# Fitting an antibody Fv to a SnoaL-like domain-containing protein

The site on this SnoaL-like domain-containing protein from Streptomyces posed a problem of mixed chemistry. Across a helix and the neighbouring strands, acidic and basic side chains lay among small hydrophobic ones. Covering nonpolar surface is generally favourable, but stripping water from a charge is costly unless the binder supplies a partner for it.

Target sequence: MNGTSASTAFPAEAPSSRDLVEVVLGDCSAPDADAVFHLLGDHFDSDRGEAVPHGNEGPRPAAWTGNFLVEHAPAEVSGVALAGTVTADLQGCPVAVERLCRTLDAAFAVEKVGTVAGDQEVEVQLRLTNP

Starting Fv: VH: QVELVQSGAEVKKPGESLKISCKGSGYTYSDPLVGWVRQAPGKGLEWMGEINPRNSLTEYSPSFQGQVTISADKSISTAYLQWSSLKASDTAMYYCARSRLFEPGLLYWGQGTLVTVSS VL: DIALTQPASVSGSPGQSITISCTGTSSDFGGPIYYSWYQQHPGKAPKLMIYEDSKRASGVSNRFSGSKSGNTASLTISGLQAEDEADYYCSSHGFFIPDIVFGGGTKLTVL

Residues are numbered sequentially along each chain, not by an antibody scheme. Every structure and outcome here was computed, and none was tested experimentally. Each trial was made from, and compared with, the parent sequence, meaning the best design up to that point.

## Trial 1: light F95L

Light F95L replaced an aromatic ring in CDR-L3 with a branched aliphatic group. The starting Fv had no reliable placement on the target, so the ring's contacts were unknown. With this mutation, predicted binding came out weaker than for the parent sequence. The variant could not be placed either, though leucine's smaller surface may have mattered.

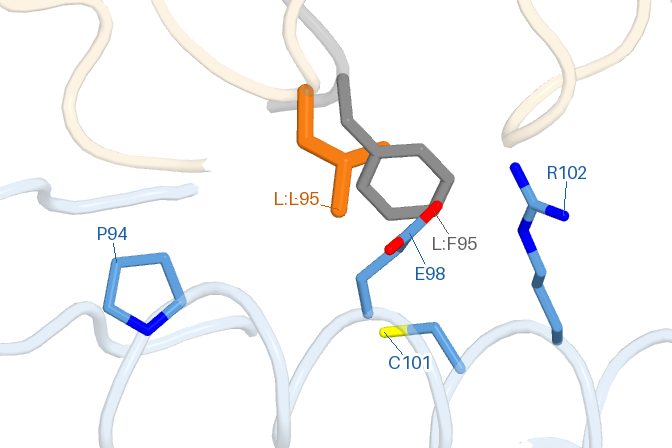
Light F95L, with the old side chain in gray, the new one in orange, and target P94, E98, C101 and R102 in blue. Each close-up shows one of several predicted models, with close polar atoms joined by dashes; the discussion ignores those that don't recur across predictions.

## Trial 2: heavy Y29F/L57K

Heavy Y29F/L57K removed a hydroxyl from CDR-H1 and put a positive charge in CDR-H2. Neither original residue had assignable contacts. Next to the parent sequence, the variant was predicted to bind worse. Its position remained uncertain, and the two effects could not be separated.

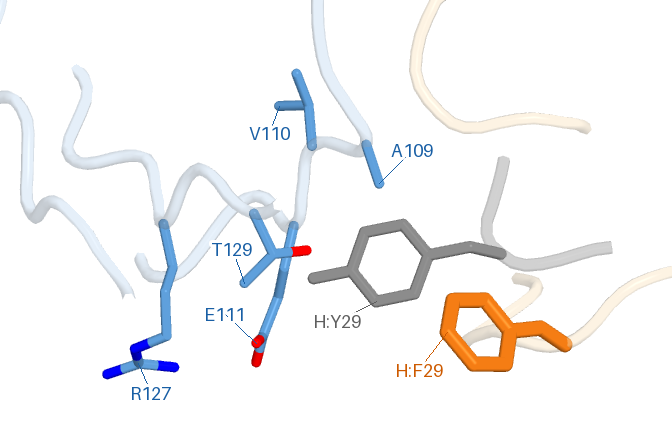
Heavy Y29F with target A109, V110, E111, R127 and T129.

## Trial 3: heavy Y29R/L57K

Heavy Y29R/L57K paired the same lysine with an arginine in CDR-H1, again replacing residues whose partners were unknown. When both were applied, computed binding went down, and no dependable complex emerged. Lysine was common to both pairs and so a plausible liability, but it was not tested alone.

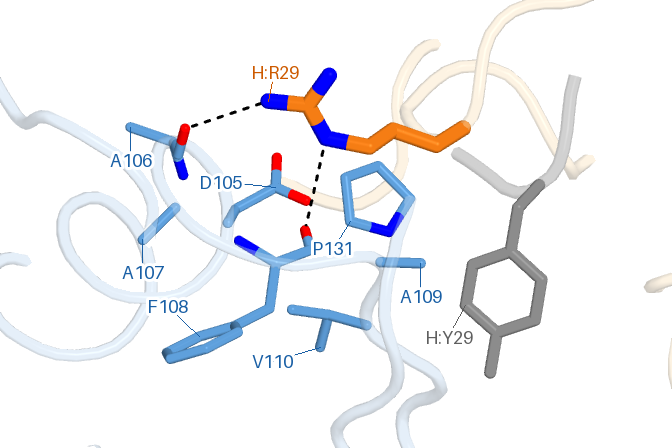
Heavy Y29R with target D105, F108, A109, V110 and P131.

## Trial 4: light F95N

Light F95N exchanged the CDR-L3 phenylalanine, its contacts still undefined, for a small polar amide. Where this change was made, predicted affinity slipped, and the geometry stayed unresolved. Since leucine had also fallen short, the position probably preferred a large aromatic group.

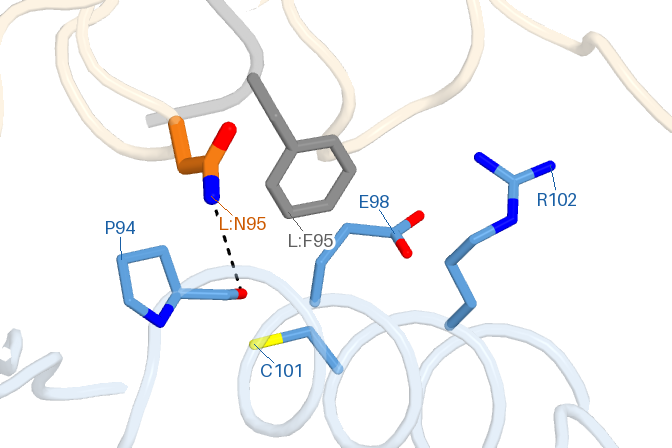
Light F95N with target P94, E98, C101 and R102.

## Trial 5: light F96S

Light F96S cut the adjacent CDR-L3 phenylalanine, also without known partners, down to serine. Against the target, this made for a worse predicted binder. Lost hydrophobic surface was a reasonable explanation, although there was no trustworthy pose to confirm it.

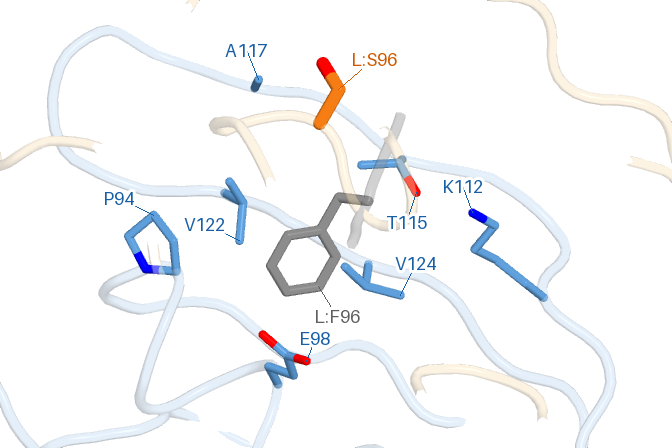
Light F96S with target P94, E98, T115, V122 and V124.

## Trial 6: light Y34E

Light Y34E put a carboxylate in place of a CDR-L1 tyrosine whose contacts were undetermined. With glutamate there, modelled binding came out weaker than for the parent sequence. The Fv remained unplaced, and either the missing phenol or the added charge could have been responsible.

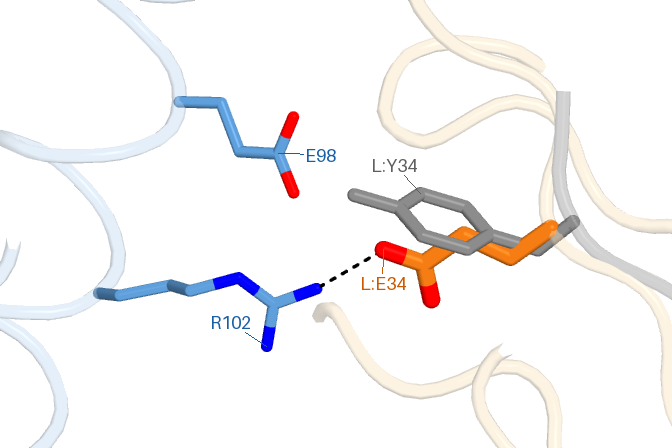
Light Y34E with target E98 and R102.

## Trial 7: heavy F102Y/light F96M

Heavy F102Y/light F96M added a hydroxyl to a CDR-H3 ring and traded a CDR-L3 ring for a flexible thioether. What either phenylalanine touched was unclear. Next to the parent sequence, this variant was expected to bind worse. It gave no settled structure, and neither mutation could be singled out.

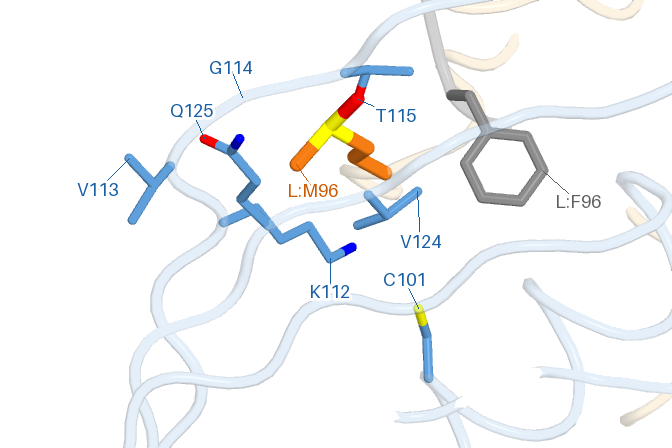
Light F96M with target C101, K112, V113, T115 and V124.

## Trial 8: heavy N52V/F102L

Heavy N52V/F102L made a polar CDR-H2 residue and the aromatic CDR-H3 residue both aliphatic. Neither had established contacts. When the pair was introduced, predicted binding fell, with the orientation still in doubt. The cost may have come from losing the amide, the ring or both.

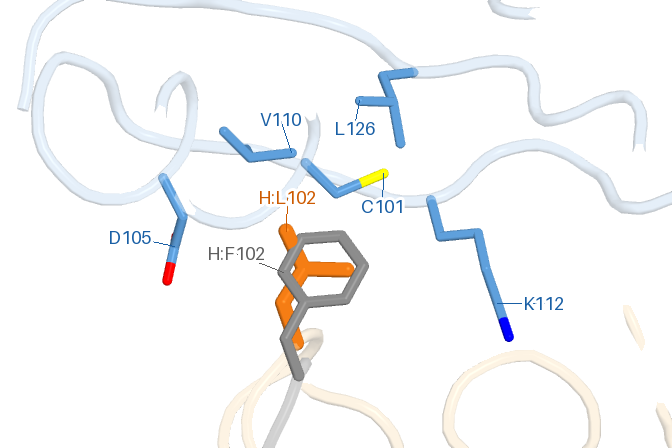
Heavy F102L with target C101, D105, V110, K112 and L126.

## Trial 9: heavy S30K

Heavy S30K replaced a short CDR-H1 serine, which had no assignable contacts, with a long cationic side chain. Where this mutation was made, predicted affinity climbed sharply, and the variant became the parent sequence.

The Fv now took a well-defined position. Heavy K30 formed a salt bridge with target D105 on the helix and hydrogen-bonded to that residue's backbone. Lysine has both the reach and the charge that serine lacks, which probably helped favour one orientation.

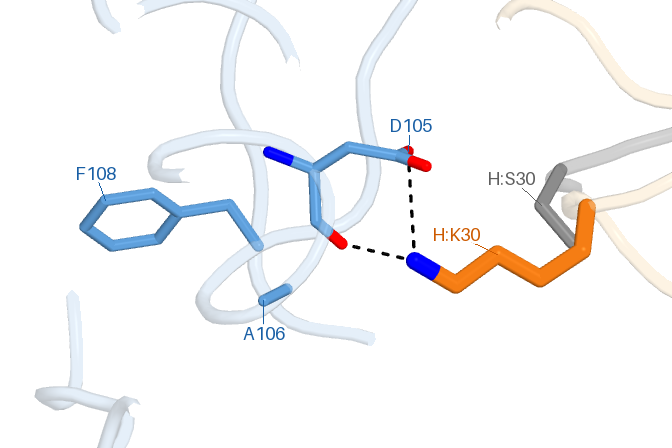
Heavy S30K with target D105, A106 and F108.

## Trial 10: heavy L101F/light E52Y

Heavy L101F/light E52Y brought aromatic rings into CDR-H3 and CDR-L2. The leucine had rested against target V110 and K112, while the glutamate had formed a salt bridge with target R102. Against the target, the pair made for a far worse predicted binder and was dropped.

The defined pose disappeared. Tyrosine could not replace the charge pair, and phenylalanine may have crowded the strand, but their shares in the loss were unknown.

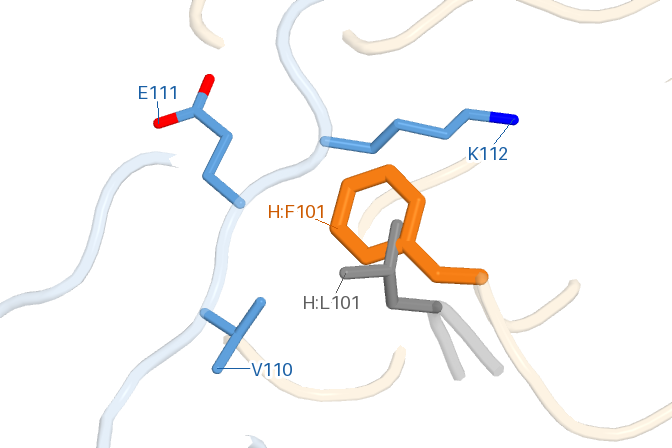
Heavy L101F with target V110, E111 and K112.

## Trial 11: heavy L101I/light H93Q

Heavy L101I/light H93Q moved the branch point of the leucine lying on target V110 and K112, and replaced a CDR-L3 histidine that had no persistent target contact. With both mutations, computed binding came out stronger than for the parent sequence, and both were carried forward.

Heavy I101 lay against target E111 and K112, and its neighbour, heavy F102, now reached target L126. Light Q93 still made no lasting contact. Isoleucine may have seated CDR-H3 better, although an indirect contribution from glutamine was also possible.

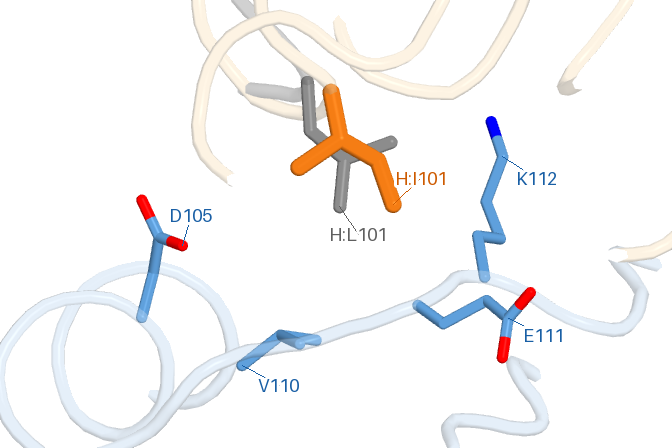
Heavy L101I with target D105, V110, E111 and K112.

## Trial 12: heavy N52D

Heavy N52D turned a CDR-H2 amide that only grazed target E111 into a carboxylate of similar size. Next to the parent sequence, the variant was predicted to bind better, and it took over as parent.

Aspartate likewise just brushed target E111. Elsewhere, heavy F102 gained packing against target K112, and heavy I101 lost its contact with target E111. An acid beside another acid did not explain the gain, so a small rearrangement of the loops may have been involved.

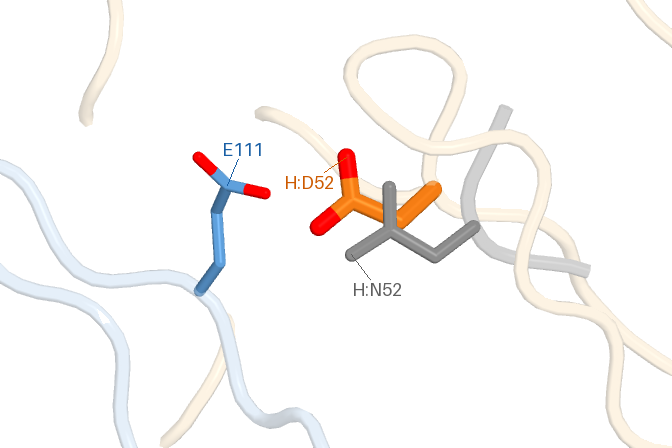
Heavy N52D with target E111.

## Trial 13: light G30N

Light G30N gave a side chain to a CDR-L1 glycine that skimmed target G118. When it was applied, modelled binding stayed about flat, and the parent sequence was retained.

Asparagine made only glancing contact with target P94 and D119, while light P32 gained packing against target P94. These contacts at the rim apparently brought little net benefit.

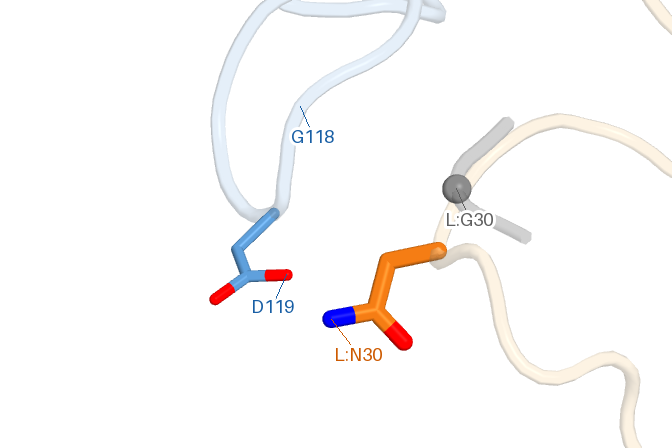
Light G30N with target G118 and D119.

## Trial 14: heavy N55H

Heavy N55H put an imidazole in place of the CDR-H2 amide that hydrogen-bonded to target E111. Where this exchange was made, predicted affinity slipped, so asparagine stayed.

Histidine leaned on target E111 without the hydrogen bond, and heavy I101 regained contact with the same glutamate. Extra packing seemed a poor substitute for a well-placed donor to that carboxylate.

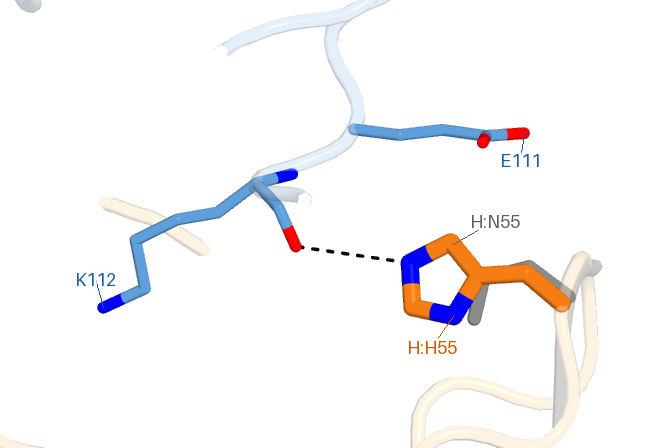
Heavy N55H with target E111 and K112.

## Trial 15: heavy F102I/light Y34N

Heavy F102I/light Y34N exchanged two aromatic residues for smaller ones. The CDR-H3 phenylalanine had sat among target C101, D105, V110, K112 and L126, and the CDR-L1 tyrosine had both packed against and hydrogen-bonded to target E98. Together, the mutations made for a much worse predicted binder and were not kept.

The Fv could no longer be placed reliably. Isoleucine perhaps could not span helix and strands, and asparagine may have been too short to reach target E98, but neither effect was isolated.

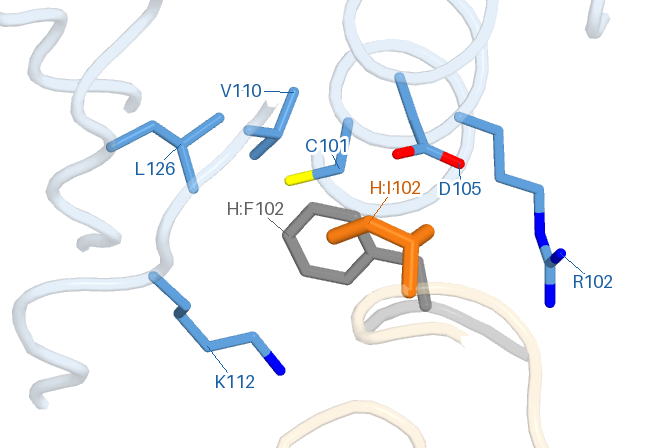
Heavy F102I with target C101, R102, D105, V110, K112 and L126.

## The final design and what the target wants

The best variant came from trial 12 and carried heavy S30K/N52D/L101I with light H93Q. Its predicted binding was far better than that of the start, and its interface was modelled with confidence.

Final Fv: VH: QVELVQSGAEVKKPGESLKISCKGSGYTYKDPLVGWVRQAPGKGLEWMGEIDPRNSLTEYSPSFQGQVTISADKSISTAYLQWSSLKASDTAMYYCARSRIFEPGLLYWGQGTLVTVSS VL: DIALTQPASVSGSPGQSITISCTGTSSDFGGPIYYSWYQQHPGKAPKLMIYEDSKRASGVSNRFSGSKSGNTASLTISGLQAEDEADYYCSSQGFFIPDIVFGGGTKLTVL

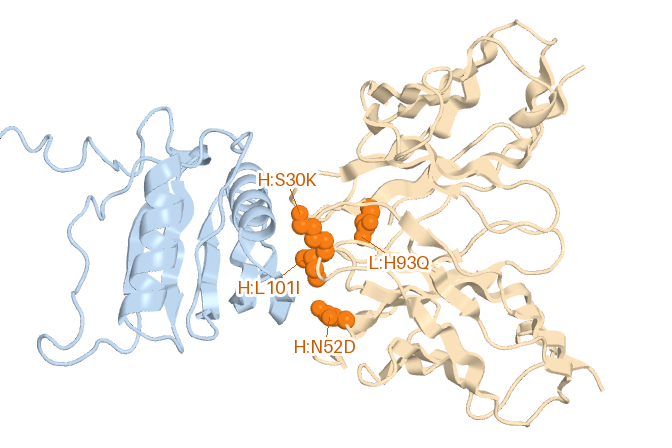
The whole final complex, with the target in pale blue, the binder in pale orange, and side chains that differ from the start as orange spheres.

The predictions favoured an aromatic centre. Heavy F102 bridged the target's helix and strands, light F95 lay along target E98, C101 and R102, and light F96 covered target P94, V97, E98, T115, V122 and V124. Every variant that altered one of these rings fared worse, although only the light-chain positions were tested singly. Beside them, heavy I101 packed against target K112, heavy L57 against target V113, and heavy Y29 against target A109 and P131.

Around that centre, the predictions favoured matched partners for the target's charges: hydrogen-bond donors at light Y34 for target E98 and at heavy N55 for target E111, and an acid at light E52 for target R102. Lysine at heavy 30 gave the one large gain, though its bridge to target D105 was not among the final model's contacts. Aspartate was preferred to asparagine at heavy 52, for reasons the contacts left unclear.

On this computed evidence, the changes to avoid were shrinking the central rings and trading a hydrogen bond for packing alone. Paired mutations also warned, less specifically, against lysine at heavy 57, an aromatic ring at heavy 101 and loss of the acid at light 52.